# Design review: an antibody Fv against a T9SS type A sorting domain

## The starting design

The starting design was an antibody Fv modelled against a T9SS type A sorting domain-containing protein from Phnomibacter ginsenosidimutans. All structures and binding effects here were computed, and none was measured.

Target sequence, possibly one domain of the protein: MFVLNCMLATGQQITYSIADAAGRILMTNKQAVQQGMSQVSVDVSRMPAGILYLQIQTQDGQRTVQKLMKQ

Starting Fv: VH: EVQLVESGGGLVKPGGSLRLSCAASGFTISNDAFNWVRQAPGKGLEWVGRIMSKAFGYPTDYAAPVKGRFTISRDDSKNTLYLQMNSLKSEDTAVYYCTTTGRPEDEPSARDYWGQGTLVTVSS VL: QSVLTQPPSVSGAPGQRVTISCTGSSSNIGYSYYVYWYQQLPGTAPKLIIYGNNKRPSGVPDRFSASKSGPSASLAITGLQAEDEADYYCQSGGRSPSTAVVFGTGTKVTVL

Backbone model:
Amino acid sequence: MFVLNCMLATGQQITYSIADAAGRILMTNKQAVQQGMSQVSVDVSRMPAGILYLQIQTQDGQRTVQKLMKQ
Amino acid sequence: EVQLVESGGGLVKPGGSLRLSCAASGFTISNDAFNWVRQAPGKGLEWVGRIMSKAFGYPTDYAAPVKGRFTISRDDSKNTLYLQMNSLKSEDTAVYYCTTTGRPEDEPSARDYWGQGTLVTVSS
Amino acid sequence: QSVLTQPPSVSGAPGQRVTISCTGSSSNIGYSYYVYWYQQLPGTAPKLIIYGNNKRPSGVPDRFSASKSGPSASLAITGLQAEDEADYYCQSGGRSPSTAVVFGTGTKVTVL
Repeated sequence: MFVLNCMLATGQQITYSIADAAGRILMTNKQAVQQGMSQVSVDVSRMPAGILYLQIQTQDGQRTVQKLMKQ
Repeated sequence: EVQLVESGGGLVKPGGSLRLSCAASGFTISNDAFNWVRQAPGKGLEWVGRIMSKAFGYPTDYAAPVKGRFTISRDDSKNTLYLQMNSLKSEDTAVYYCTTTGRPEDEPSARDYWGQGTLVTVSS
Repeated sequence: QSVLTQPPSVSGAPGQRVTISCTGSSSNIGYSYYVYWYQQLPGTAPKLIIYGNNKRPSGVPDRFSASKSGPSASLAITGLQAEDEADYYCQSGGRSPSTAVVFGTGTKVTVL
């Protein structure tokens, strides 16, 4: 489980993608997130071990990238 | 038709430099990650490195034998990838392939394009 | 260093089944790592034939199949045909950025 803190000007749907070390997209999901500060939980329990790249994009155009090491 | 074409290979002396290019046609590369993979004559495949797409901010990673000597870059506006190879050694002699593992909207996550390769020979 | 070990060669008559093993020498292949398989015909670039342990890309015949059990993966070719004569590589990941993508040692399939 990986948790991101988000500050959003409006309630909106976010899109996130997970890629492996070779850059292969393993999943893409959408999640509704409330206006203001909230936490987005990303379940990586079914992802392969190794390096994962998490990219999050909001409907209002914000983008966040995180590099994860999953056991 | 989708194509990846490597170029820039050739004969170079140890310690020299080469810059390989990988030109894409039939698709726009901006959403794809790219890997460089090499194959010494008569030998197996060896991963060289990877550059992520714009969405992930273009991070690169390299195999240990080439880290610090090789640099992967891309110019999405020219639909082209590059591999800068410095301080070349005889063990860098190989056919170099570029390959994409992008996220095809019209095909499941199995999209896999390879160029035909370009030969780099490092010899005195 | 992480290595994915494959037999150097396997052979079979047309119509037979052959299998190719892929075994990790460290923690680079286990329950959590995905395994991919590539076919390389003589004089050509590799082609992906299995992704995500056991899934076939569009256009790959269903006589190619793969499985993974613990630290071992296996590619099977049933109904062996002359055009299956090629080199086959497994590919997985490792624990560090410098070993993030690891290819197997390769297996030559010969059709008798």

HC and LC mark the binder's heavy and light chains, each numbered sequentially rather than by an antibody scheme. Residues without either label belong to the target.

The Fv sat over the target's A21–A22 turn and the strand that follows. HC N35, HC R50 and HC T101 hydrogen-bonded to the turn's backbone, while LC Y38 and LC Q91 hydrogen-bonded to target R24. On one side, CDR-H2 laid HC F56 across target A19, I25, Y53 and Q55. On the other, CDR-L1 met the loop at target P48 and A49.

## CDR-H3 and the surroundings of target R24

HC R103D, in CDR-H3, was predicted to be advantageous and became the current lead. The arginine had rested against target I25, whereas the aspartate lay against L26, which LC Y34 no longer touched. Removing a positive charge near target R24 may have helped, although no new salt bridge appeared.

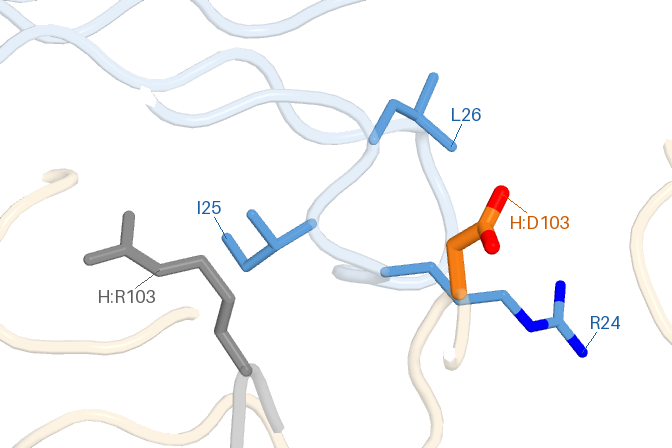
HC R103D near target R24, I25 and L26, with the old binder overlaid on the new pose; in close-ups the old side chain is gray, the new one orange and the target blue. Here and below, any dashes link polar atoms that lie close in one sampled model; a bond that most other predictions lack is treated as absent in the text.

HC T101D scored far below the current lead and was dropped. The threonine had packed against target R24, and the mutant could not be placed reliably. A carboxylate might seem a natural partner for arginine, but here it was probably too enclosed and too near the turn's backbone carbonyls.

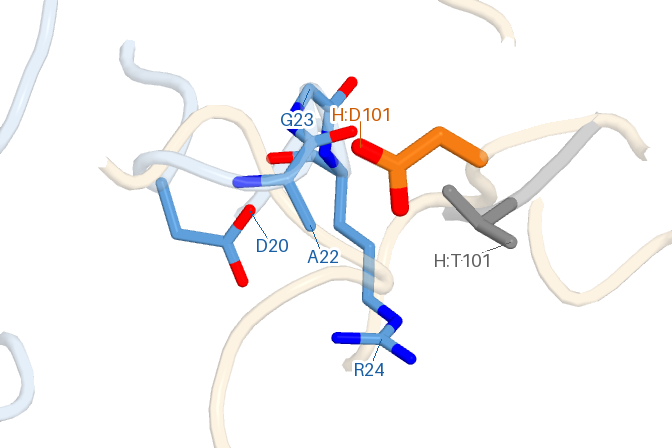
HC T101D overlaid on the earlier pose, near target D20, A22, G23 and R24.

The pair HC A33D/T101G also came out far behind in the prediction. HC A33, in CDR-H1, had sat against target G23, and HC T101 against R24. With no dependable model, a buried charge at the first position could not be separated from lost packing or added flexibility at the second.

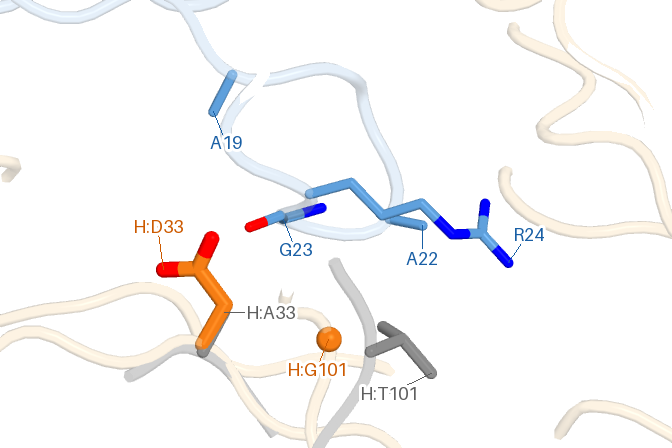
HC A33D/T101G overlaid on the earlier pose, with target A19, A22, G23 and R24.

In CDR-L3, LC Q91T was predicted to be very damaging. Glutamine had hydrogen-bonded to target R24, while threonine made no lasting contact with the target. The shorter side chain probably could not reach the arginine, so the glutamine stayed.

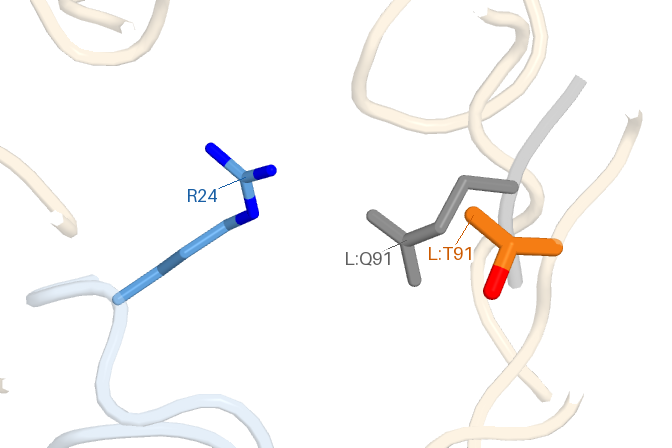
LC Q91T beside target R24.

HC T101A/P104L scored above the current lead and replaced it. HC A101 kept the packing on target R24 and added G23. The proline had made no consistent contact, but HC L104 lay against target L26 and formed a backbone-to-backbone hydrogen bond with I25. HC G102 also bonded to that backbone, and HC E105 settled against target L26 and M27.

Proline has no backbone NH and restricts a loop's shape, so replacing it plausibly let CDR-H3 pair with the target strand. The smaller alanine may have allowed a closer approach as well. Neither mutation was tested alone, so the credit belongs to the pair.

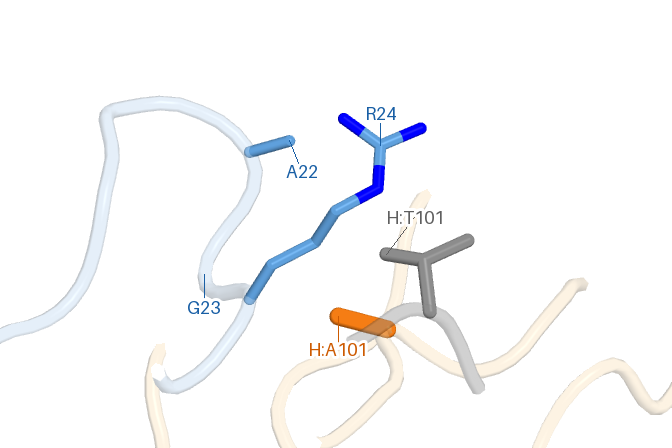
HC T101A beside target A22, G23 and R24.

## CDR-L1 and the loop around target A49

LC Y33S was predicted to be tolerated, with no real gain, and was not kept. The tyrosine had packed on target A49 and G50. Serine still touched A49 and hydrogen-bonded to its backbone, while LC Y31 took up contact with target G50 and M69, and LC P97 left target I51. These exchanges apparently balanced out.

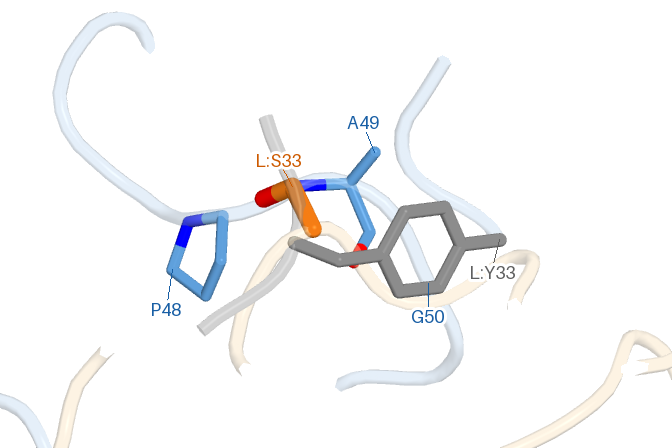
LC Y33S with target P48, A49 and G50.

Next door, LC S32G scored about level with the current lead, which stayed in place. Glycine gave up the serine's packing on target A49 but preserved the backbone hydrogen bond to it, suggesting that the side chain contributed little.

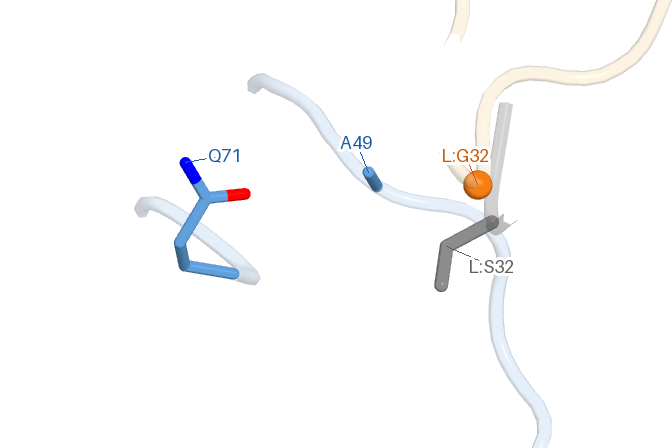
LC S32G near target A49 and Q71.

## CDR-H2, the sheet face and neighbouring loops

HC F56S with LC Y33W fell far behind in the prediction. HC F56 had by then covered target S17, A19, I25, Y53 and Q55, and LC Y33 had lain against A49 and G50. No trustworthy pose emerged. Serine would leave the sheet face largely uncovered, though the bulky tryptophan could also have contributed.

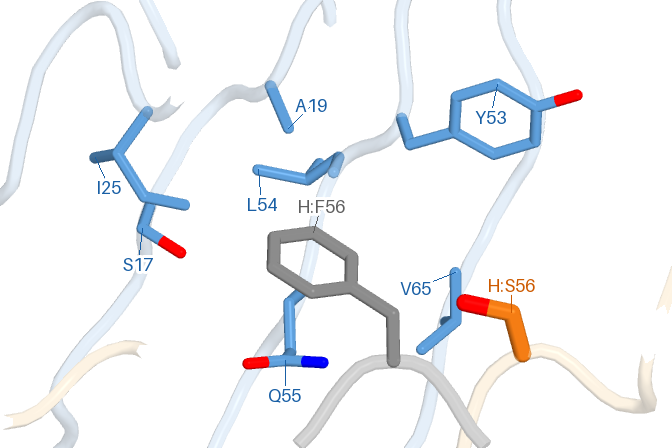
HC F56S over target S17, A19, I25, Y53 and Q55.

HC F56W scored below the current lead and was set aside. Tryptophan kept the phenylalanine's contacts and extended to target I18 and L54. HC D61 gained a salt bridge to target K67, and HC A55 traded packing on Q55 for a backbone hydrogen bond. However, HC M52 lost target G23 and LC A100 lost target A21. The larger ring may have eased the Fv away from the turn, costing more than the added contacts returned.

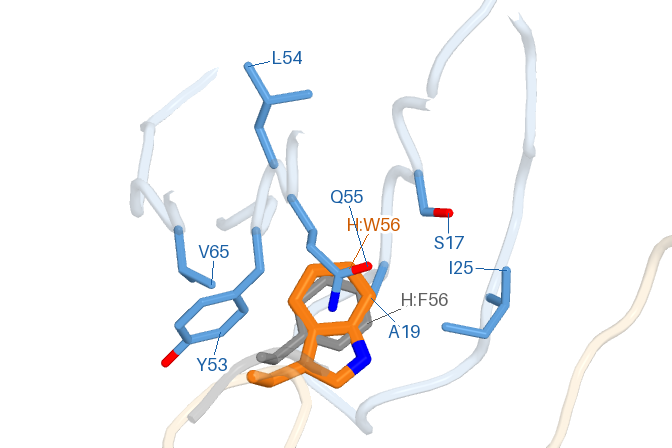
HC F56W with target S17, A19, I25, Y53, L54 and Q55.

The prediction for HC F56V/LC P97D was heavily unfavorable. The mutations removed the ring from the sheet face and the CDR-L3 proline from target I51, and the resulting arrangement was uncertain. Valine may have been too short, and aspartate is a poor partner for isoleucine, but their effects were not separated.

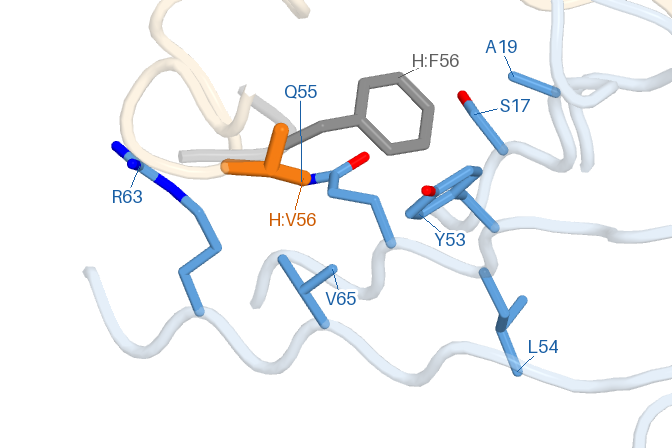
HC F56V overlaid on the earlier pose, near target A19, Y53, Q55 and V65.

HC N35I/F56L likewise scored far below the current lead, without a credible pose. Isoleucine could not supply the side-chain hydrogen bond that HC N35, in CDR-H1, had made to the backbone of target A22. Leucine offered the sheet less flat surface than phenylalanine. Either loss could have mattered.

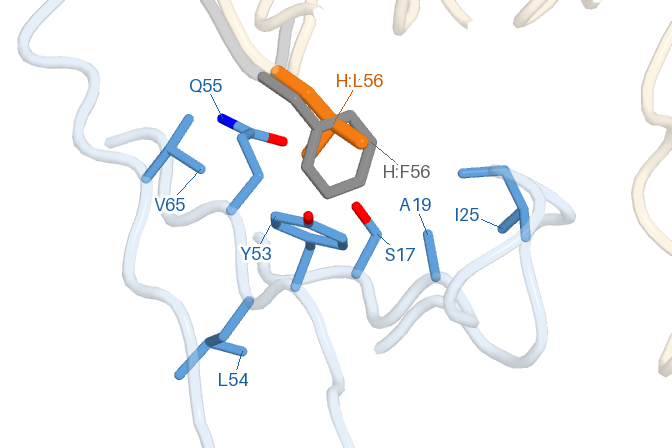
HC F56L near target A19, I25, Y53, Q55 and V65.

HC N35Y/G102H was predicted to be severely damaging. The original residues had hydrogen-bonded to the backbones of target A22 and I25, respectively. Both replacements were much larger, making crowding a reasonable guess, but the model was too uncertain to show it.

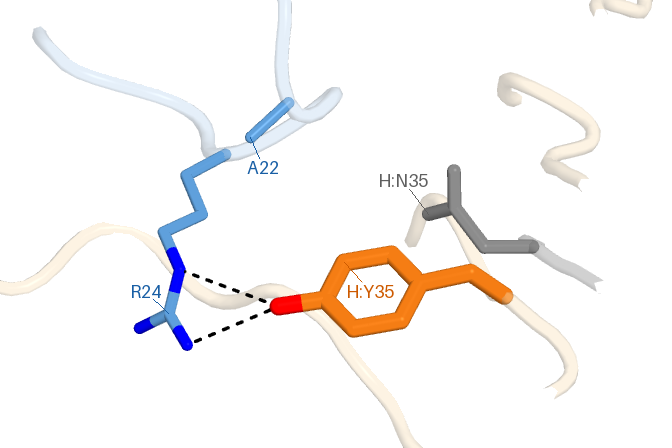
HC N35Y beside target A22 and R24.

On its own, HC F56L came out far behind in the prediction. Leucine touched target Y53, Q55 and V65 but no longer reached S17, A19 or I25. HC R50 lost its packing on target Y53 and HC E105 lost L26, although LC Y34 gained a hydrogen bond to the backbone of target R46. Hydrophobicity alone seemed insufficient to replace a ring spanning neighbouring strands. This mutation could by itself account for the result of HC N35I/F56L, leaving the isoleucine's effect unknown.

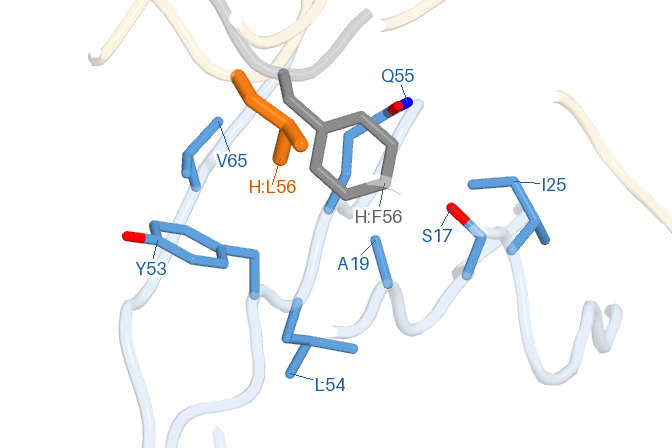
HC F56L against target Y53, Q55 and V65, with S17, A19 and I25 also drawn.

## Loop contacts around the rim

HC D103E/LC P97K scored far below the current lead and yielded no reliable complex. In the lead, HC D103 rested on target I25 and LC P97 on target I51. Lysine may have been unwelcome near that hydrophobic residue and target K67, but the longer glutamate could not be ruled out as a cause.

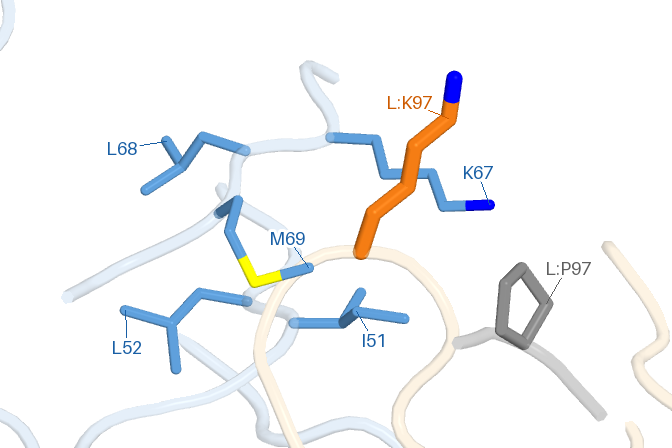
LC P97K overlaid on the earlier pose, near target I51, K67 and M69.

A large predicted loss accompanied HC A55Y/LC Y36A. HC A55 had fitted against target Q55, and the ring of LC Y36 had flanked target R24. The pose was unresolved, so crowding in CDR-H2 and lost support for the arginine both remained possible explanations.

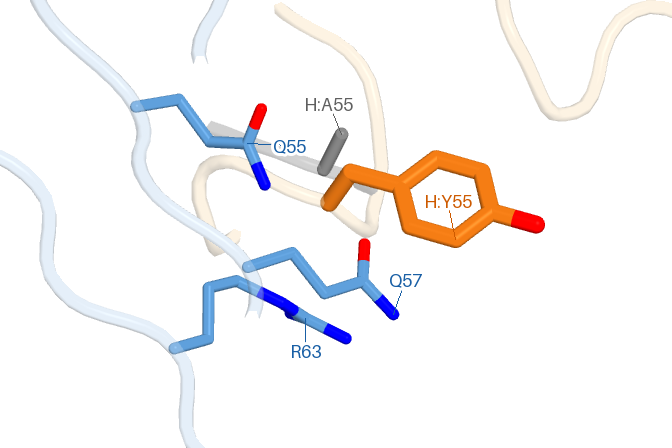
HC A55Y overlaid on the earlier pose, near target Q55, Q57 and R63.

HC P59R/G102E was predicted to be highly damaging and was discarded. HC P59 had only grazed target Y53, whereas HC G102 had paired with the backbone of I25. The variant could not be positioned with confidence. A glutamate might have obstructed that pairing, though the arginine's effect was not isolated.

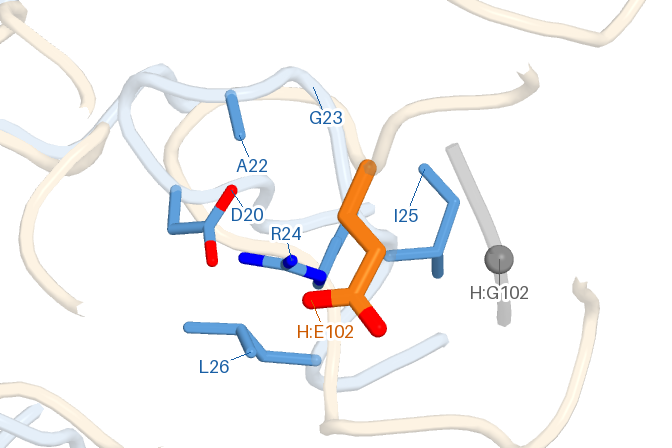
HC G102E overlaid on the earlier pose, near target G23, R24, I25 and L26.

## The resulting complex

The best design carried HC R103D/T101A/P104L with an unchanged light chain. It came out far ahead of the start in the prediction, and its interface was modelled with moderate confidence.

Final Fv: VH: EVQLVESGGGLVKPGGSLRLSCAASGFTISNDAFNWVRQAPGKGLEWVGRIMSKAFGYPTDYAAPVKGRFTISRDDSKNTLYLQMNSLKSEDTAVYYCTTAGDLEDEPSARDYWGQGTLVTVSS VL: QSVLTQPPSVSGAPGQRVTISCTGSSSNIGYSYYVYWYQQLPGTAPKLIIYGNNKRPSGVPDRFSASKSGPSASLAITGLQAEDEADYYCQSGGRSPSTAVVFGTGTKVTVL

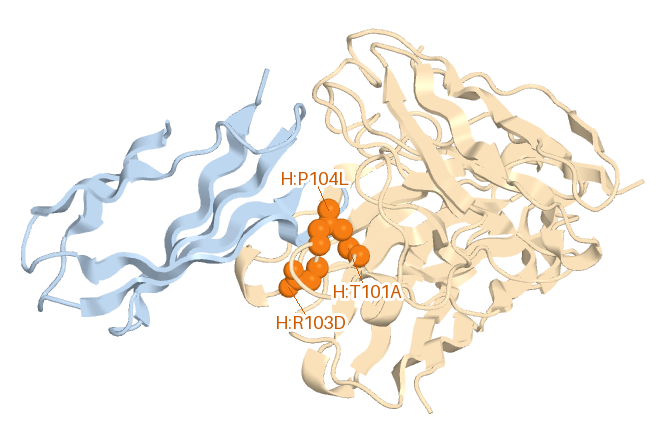
The whole final complex, with the target pale blue, the binder pale orange and side chains that differ from the start as orange spheres.

## What the target asks of a binder

The predictions favor a CDR-H3 that runs closely along target G23 to M27 and pairs with the backbone of I25. The preferred combination was alanine at HC 101, aspartate at HC 103 and leucine in place of proline at HC 104. Glycine at HC 102 is worth keeping, although its replacements were tested only in pairs.

They also favor a polar side chain long enough to reach target R24, as LC Q91 did alongside LC Y36 and LC Y38. On the sheet face around target A19, I25 and Y53, phenylalanine suited HC 56 best, with tryptophan plainly behind and leucine far behind. At the turn, HC N35 and HC R50 supplied backbone-directed hydrogen bonds that are prudent to preserve. LC 32 and LC 33 each accepted a smaller residue without predicted benefit.

The changes the predictions argue against most clearly are aspartate at HC 101, shortening LC Q91 and removing the ring at HC 56. More tentatively, they discourage bulk or charge at HC 33, HC 35 and HC 102, and charge at LC 97 against target I51.